The target was an Initiator Rep protein domain-containing protein from Acinetobacter.

Target sequence: MHSFSVKELDQLIENDLKEKKKSSKLLIGYKLFNDLMNDPKFYAEVTDSALSATKRKYKNLKIKITTDKYQLHFE

Starting nanobody, numbered sequentially along the chain: QVQLQESGGGLVQAGGSLRLSCAASGRGSNFINMGWFRQAPGKEREFVAAISFGGSVIKYVDSVKGRFTISRDNSKNTVYLEMNSLKPEDTAVYYCGANHYVTDYIDSESVYSYWGQGTQVTVSS

A model of the two together, with the target as the first chain:
């Protein structure tokens, strides 16, 4: 089973910031989201930034939790 | 819109080498997995090699192990396939595939949502 870490997520986000057109959303599959929430840093930032259960952010990207279990896609 | 552009194909003598490149461009081109597949005339497309964003998952089909090396430059959104000790049976159109899905099954054609147009590799004996 592949382990995808918050460190890897941060590297991917940093790479996305190099794009001419900045992303505003991060689509995360629900199982991947649950895995990432085991990381204390990710958990704290997501929960501290939440305006409601549906308005979460991580590193200034709005999180959309999707039904494709392990999706990870910038919009 | 996302574009995948392969390059580096050509005609080479058996025992020779080629380096394929696949550059991703456009919004959403930060792919999780990128890989190479190939299709010889009259055959189904087959897996060659694939690599995850961080390089933590790398797979090769057995027939190319030790001869081909996949690598990735994330700053250029580009995946490479260095092909050494080429054989006539490596002759095919090589396609670049990519996805936005965290998975260990990166050798499965079905997990790839984005495809390039392909580049021809011909190995003469």
């Amino acid at each position: 089973m592949h382990s995808f870490s918050v460190k890897e997520l941060d590297q991917l986000i940093e790479n996305d910031l190099k794009e001419k057109k900045k992303s505003s959303k991060l689509l995360i599959g629900y199982k991947l989201f649950n895995d990432l929430m085991n990381d204390p840093k990710f958990y704290a930032e997501v929960t501290d930034s939440a305006l409601s259960a549906t308005k979460r952010k991580y590193k200034n990207l709005k999180i959309k939790i999707t039904t494709d279990k392990y999706q990870l896609h910038f919009e | 819109q996302v574009q995948l552009q392969e390059s580096g194909g050509g005609l080479v003598q058996a025992g020779g080498s080629l380096r394929l490149s696949c550059a991703a461009s456009g919004r959403g081109s930060n792919f999780i997995n990128m890989g190479w597949f190939r299709q010889a005339p009259g055959k189904e497309r087959e897996f060659v090699a694939a690599i995850s964003f961080g390089g933590s998952v790398i797979k090769y089909v057995d027939s190319v192990k030790g001869r081909f090396t996949i690598s990735r430059d994330n700053s250029k959104n580009t995946v490479y396939l260095e092909m050494n000790s080429l054989k006539p049976e490596d002759t095919a159109v090589y396609y670049c595939g990519a996805n936005h899905y965290v998975t260990d099954y990166i050798d499965s054609e079905s997990v790839y949502s984005y495809w390039g147009q392909g580049t021809q590799v011909t190995v003469s004996s």

Every structure and outcome here was computed, and none was measured at the bench.

## Design 1: I32G

For I32G, in the nanobody's CDR1, the predicted binding verdict was strongly unfavorable. Ile32 had rested against Leu12 and Leu72 of the target, and with glycine there the complex could not be modelled reliably. Removing the side chain probably left that hydrophobic patch uncovered and may also have loosened the loop. The starting design remained the current lead.

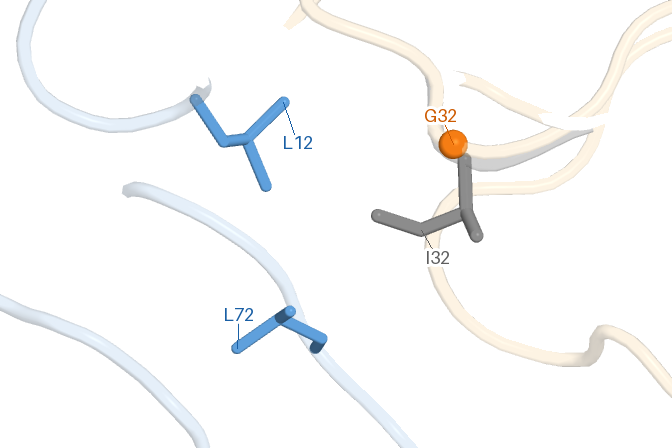
I32G laid onto the starting pose beside target Leu12 and Leu72, with the old side chain gray, the new residue orange and target residues blue. Dashes in these pictures mark polar contacts in a single prediction; the description keeps to bonds found in a majority of the models.

## Design 2: I32V and Y101H

I32V with Y101H was a predicted improvement on the current lead. Valine, one carbon smaller, kept the contact with target Leu72 but no longer reached Leu12. In CDR3, Tyr101 had lain against target Asp68, Tyr70 and Gln71; histidine gave up Tyr70 and added a hydrogen bond to Asp68. The binder's Asn30 also traded its hydrogen bond to Asp16 for one to the Leu12 backbone.

Pairing histidine with a carboxylate is a plausible source of the gain, but the substitutions were not tested separately. Both were carried forward.

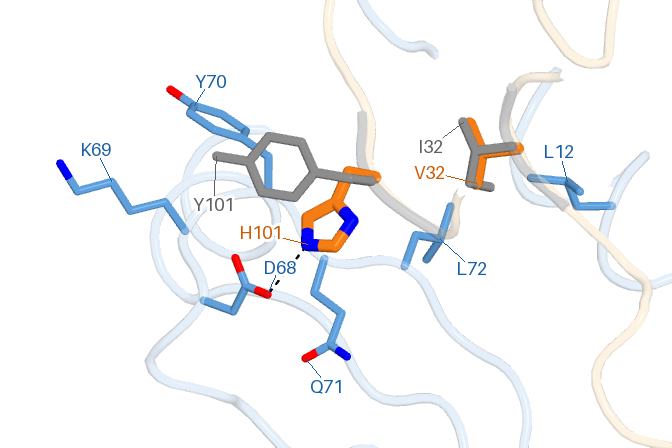
Y101H and I32V with target Leu12 and the stretch from Asp68 to Leu72.

## Design 3: R27Y, S56H and H100L

Swapping in R27Y, S56H and H100L was predicted to leave a much weaker binder. No reliable complex emerged, so only the old contacts offered clues. Arg27 in CDR1 had sat near the like-charged target Lys21, and Ser56 in CDR2 had hydrogen-bonded to Glu8. His100 in CDR3 had paired its backbone with target Leu72 while touching and hydrogen-bonding to His73. Leucine has no polar side chain to offer His73, but any of the three changes could have been responsible. None was kept.

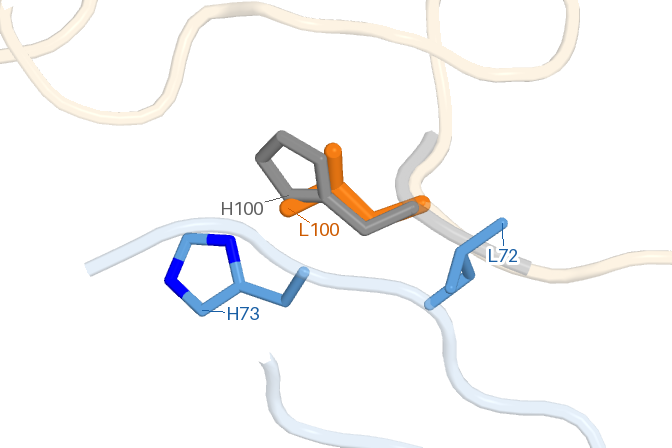
H100L beside target Leu72 and His73.

## Design 4: H101R and S113A

With H101R and S113A, both in CDR3, the nanobody was expected to be a looser partner. Arg101 formed a salt bridge with target Asp68 but lost the close fit that histidine had made against Asp68 and Gln71. Position 113 had no persistent target contact as either residue. Perhaps an exposed charge pair on a flexible side chain was worth less than a well-seated ring, although an indirect effect of Ala113 could not be excluded. Design 2 remained the current lead.

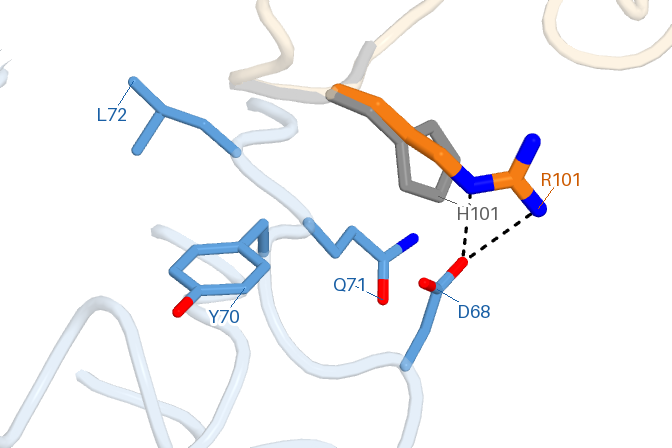
H101R with target Asp68, Tyr70, Gln71 and Leu72.

## Design 5: S56W and V102L

S56W with V102L gave a far worse binder in the prediction. Trp56 retained a hydrogen bond to target Glu8 and spread across His2, Phe4 and Glu8. In CDR3, Leu102 kept valine's backbone bond to target Tyr70 and its contacts with Phe4 and Leu32, but lost Leu72. The binder's Asp104 also let go of His2.

The tryptophan may have crowded the target's N-terminus, or leucine may have fitted the hydrophobic site less well than the β-branched valine. Both were dropped.

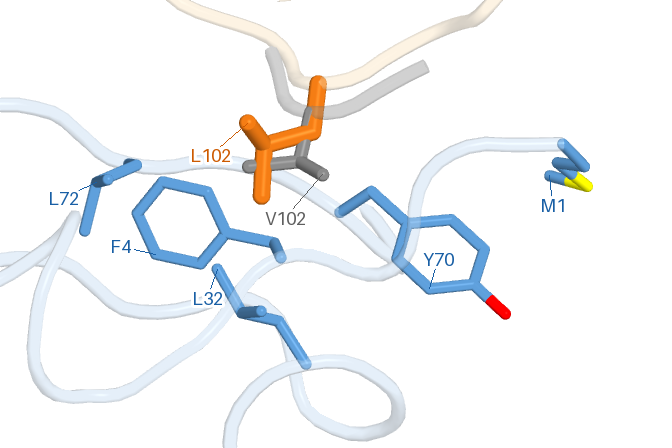
V102L among target Met1, Phe4, Leu32, Tyr70 and Leu72.

## Design 6: N30S, G54S and Y105E

Given N30S, G54S and Y105E, predicted binding rose. In CDR1, Asn30 had hydrogen-bonded to target Asn15 and the Leu12 backbone. The shorter serine bonded to Asp16 and Lys21 instead, sitting against Asp16 while keeping the contact with Phe74. In CDR2, Ser54 reached target Glu8 with a hydrogen bond where glycine had made no lasting contact. Position 105 in CDR3 had no stable contact before or after, and framework Asn77 lost its bond to target Asn15.

Small hydroxyl donors suit carboxylates, so the serines offered a reasonable explanation, though neither was isolated. All three substitutions entered the current lead.

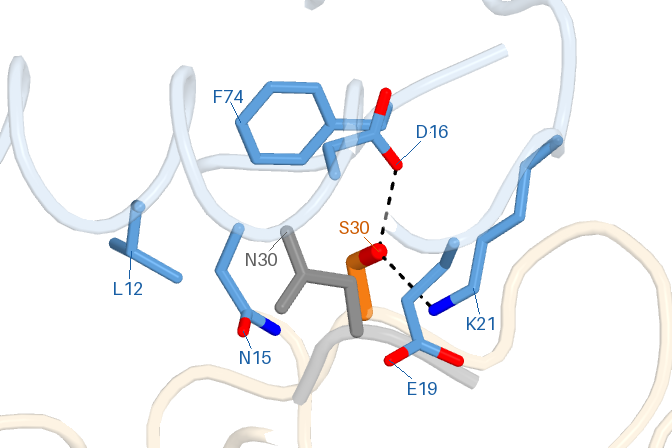
N30S with target Leu12, Asn15, Asp16, Glu19, Lys21 and Phe74.

## Design 7: F53M

For F53M in CDR2, the computed verdict was favorable. Phe53 had lain against Gln11, Leu12 and Asn15 on the target helix. Methionine gave up that packing, but its backbone hydrogen-bonded to Asn15, while the binder's Ser54 settled against Leu12 and framework Asn74 against Asn15. Replacing a rigid ring with a flexible chain seemed to let the neighboring residues approach the helix more closely. This design became the current lead.

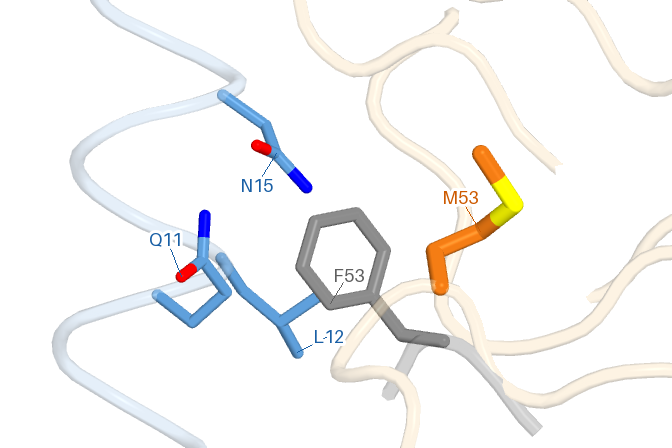
F53M beside target Gln11, Leu12 and Asn15.

## Design 8: G28Y

G28Y in CDR1 was a large predicted regression from the current lead. Glycine had only grazed target His73 and Phe74, whereas tyrosine leaned on His73 and Glu75. The binder's Arg27 now touched target Lys21, and Met53 touched Leu12. However, the Met53 backbone bond to Asn15 disappeared, as did the packing of Ser54 with Leu12 and Asn77 with Glu19. The ring probably gained its contacts at the expense of the fit along the helix, and Gly28 was retained.

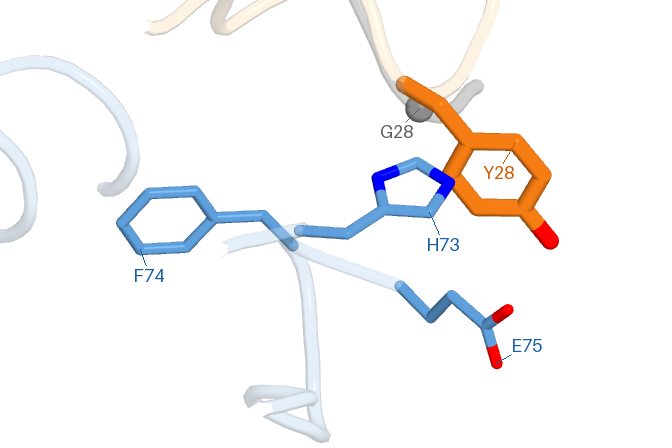
G28Y with target His73, Phe74 and Glu75.

## Design 9: F31Y, V32I and D104E

Introducing F31Y, V32I and D104E was predicted to weaken binding greatly, and no dependable pose was found. In CDR1, Phe31 had brushed target Leu12 and Val32 had contacted Leu72. In CDR3, Asp104 had lain against Met1 and hydrogen-bonded to the His2 backbone. Each change was conservative but added bulk. Isoleucine had been compatible with the starting complex, so it could not simply be blamed, and the cause remained unresolved. All three were discarded.

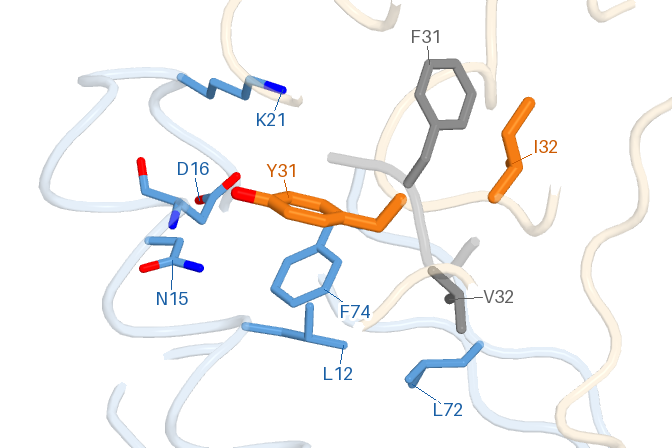
F31Y and V32I with target Leu12, Asn15, Asp16, Lys21, Leu72 and Phe74.

## Design 10: S56P

With S56P, the nanobody was expected to be an essentially unchanged partner. Proline lost the serine's hydrogen bond to target Glu8 and only skimmed His2. That bond was apparently dispensable, perhaps because the binder's Ser54 also engaged Glu8. The current lead kept Ser56.

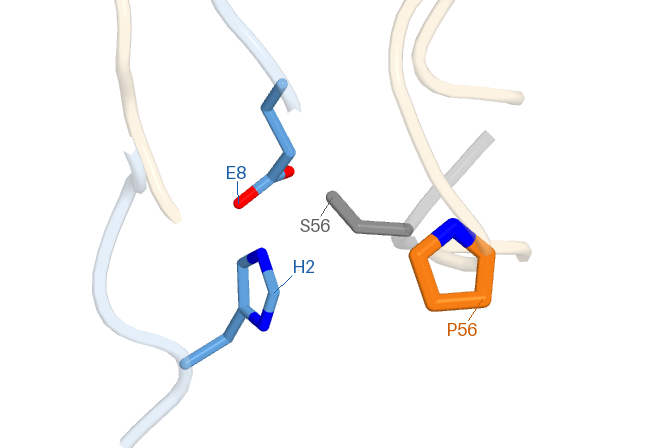
S56P beside target His2 and Glu8.

## Design 11: S30R, S54A and T103P

S30R, S54A and T103P made a much worse binder in the model. Arg30 abandoned target Asp16 and Phe74 and hardly reached Glu19. Ala54, lacking a hydroxyl, lost the bond to Glu8 and only brushed Gln11 and Leu12. In CDR3, Pro103 gained contact with target Phe4, where threonine had just grazed Met1.

The whole pose shifted, separating the binder's Met53 and Asn74 from Asn15 and loosening Asn77 from Glu19. Losing both serines probably mattered, although the proline could also have reshaped CDR3. None was carried forward.

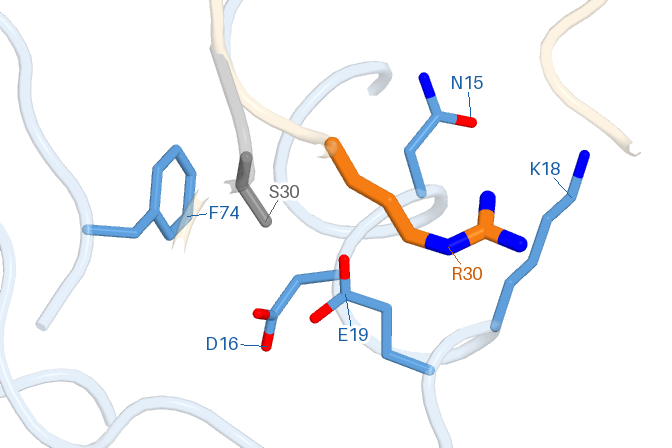
S30R with target Asn15, Asp16, Lys18, Glu19 and Phe74.

## Design 12: H100N and H101Y

Given H100N and H101Y, predicted binding dropped sharply. Asn100 reproduced histidine's interactions with target Leu72 and His73. Tyr101 regained contact with Tyr70 but lost the hydrogen bond to Asp68. Farther away, the binder's Met53 lost its bond to Asn15 and Ser54 left Leu12. Together with designs 2 and 4, this suggested a preference for histidine at 101, although that position never changed alone. Both histidines stayed.

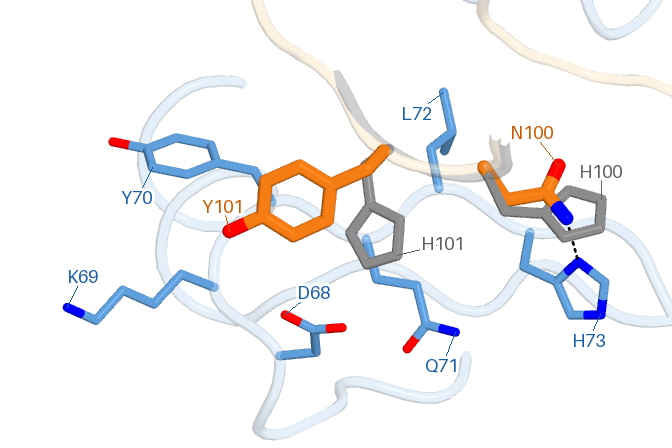
H101Y and H100N along the target stretch from Asp68 to His73.

## Design 13: S30E

For S30E, the predicted verdict was decidedly unfavorable. Glutamate still touched target Asp16 and Phe74 and also reached Lys20, but it replaced the hydrogen bond to Asp16 with a close approach between negative charges. Met53 moved against target Leu12 and lost its bond to Asn15, while Ser54 and Asn74 lost their packing with Leu12 and Asn15, respectively. Repulsion and extra length probably disturbed the fit along the helix. Ser30 was retained.

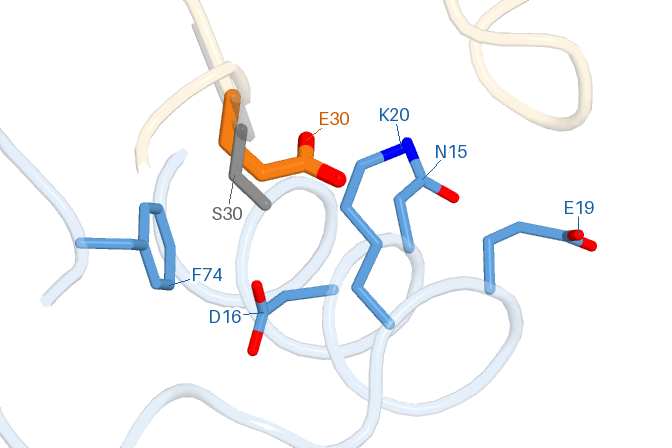
S30E with target Asn15, Asp16, Glu19, Lys20 and Phe74.

## Design 14: S56T

S56T brought no appreciable predicted change from the current lead. Threonine preserved the hydrogen bond to target Glu8 and added some packing against it. As with proline, a compact replacement made little difference, suggesting that this position contributed little. The substitution was not adopted.

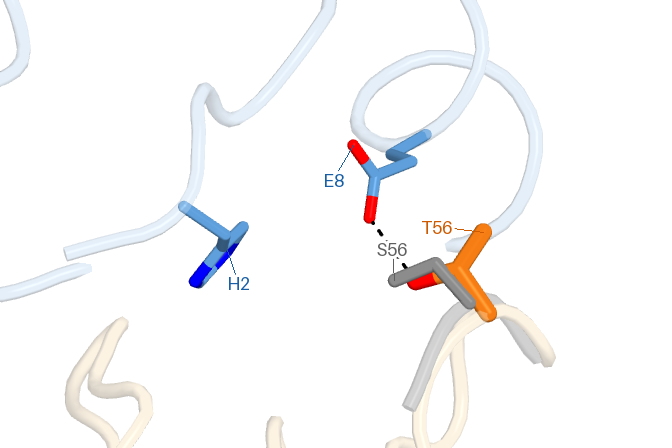
S56T beside target His2 and Glu8.

## Design 15: S29D, V32L and S56L

Swapping in S29D, V32L and S56L was predicted to leave a far weaker binder, with no trustworthy pose. Ser29 in CDR1 had lain at the edge of target Glu19, so aspartate may have introduced repulsion. Leucine changed the shape that Val32 had presented to target Leu72. Leu56 could not hydrogen-bond to Glu8, but proline had shown that loss to be tolerable, making bulk the likelier concern there. The effects could not be separated, and all three were rejected.

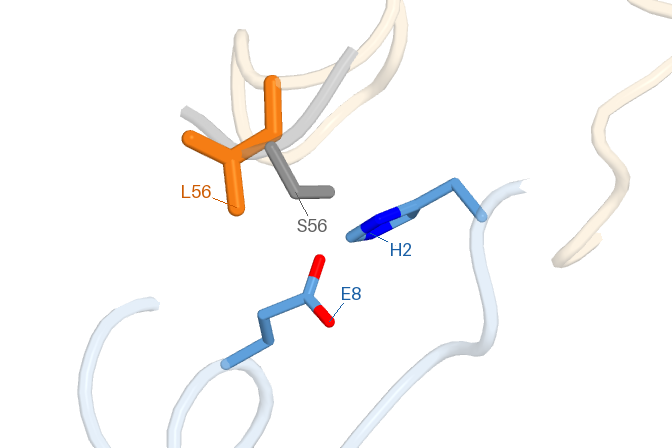
S56L beside target His2 and Glu8.

## Design 16: Y114P

With Y114P in CDR3, the nanobody was expected to be a looser partner. Tyrosine had only grazed target His73, proline made no lasting contact, and framework Asn77 lost its packing with Glu19. These small changes did not readily explain the result; proline may have altered the base of the loop. Tyr114 was kept.

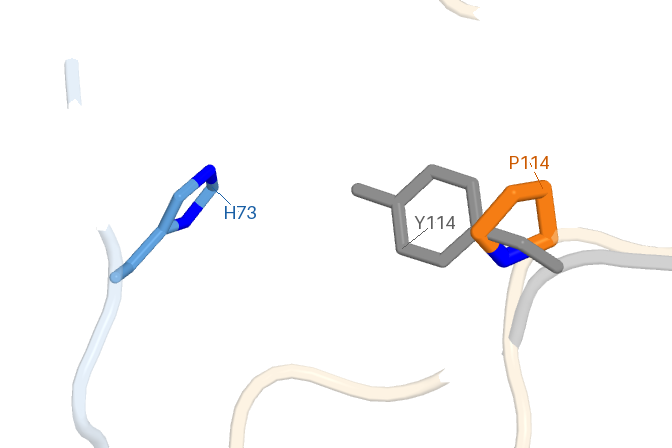
Y114P beside target His73.

## What the target wants

The best overall was design 7, which carried N30S, I32V, F53M, G54S, Y101H and Y105E and was predicted to bind far better than the starting nanobody.

Final sequence: QVQLQESGGGLVQAGGSLRLSCAASGRGSSFVNMGWFRQAPGKEREFVAAISMSGSVIKYVDSVKGRFTISRDNSKNTVYLEMNSLKPEDTAVYYCGANHHVTDEIDSESVYSYWGQGTQVTVSS

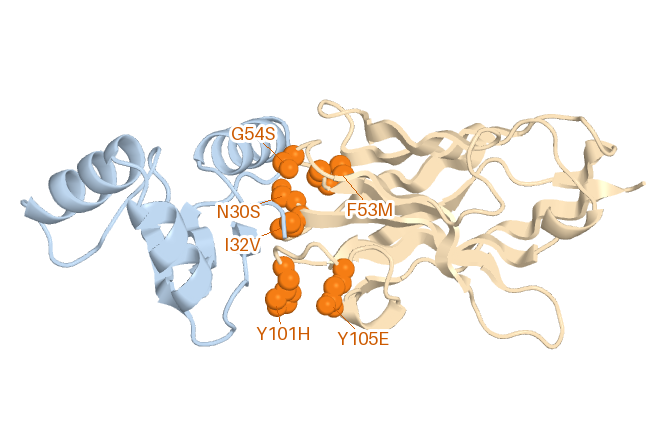
The final complex, with the target pale blue, the binder pale orange and side chains that differ from the start shown as orange spheres.

The predictions favored a binder that held both the target's strand around Leu72 and its helix from Glu8 to Glu19. Along the strand and adjoining loop, CDR3 supplied backbone hydrogen bonds from His100 to Leu72 and from Val102 to Tyr70. The preferred side chains were histidine at 100 against His73, histidine at 101 bonding to Asp68, and valine at 102 among Phe4, Leu32 and Leu72. Asp104 held the target's N-terminus. Binder position 32 called for a compact hydrophobic side chain against Leu72, with valine in the best design.

Along the helix, the predictions favored small hydrogen-bond donors facing acidic residues: Ser30 at Asp16 and Ser54 at Glu8. Flexible methionine was preferred to phenylalanine at 53, with its backbone bonded to Asn15, while framework Asn74 and Asn77 met Asn15 and Glu19. Position 56 accepted serine, threonine or proline.

The clearest things to avoid were glycine at 32, glutamate at 30, tyrosine at 28 and proline at 114. Arginine at 30 or 101, leucine at 32 or 102, and bulky residues at 56 also appeared in poorer designs, but only alongside other substitutions. Added contacts often failed to improve predicted binding when existing ones were lost elsewhere.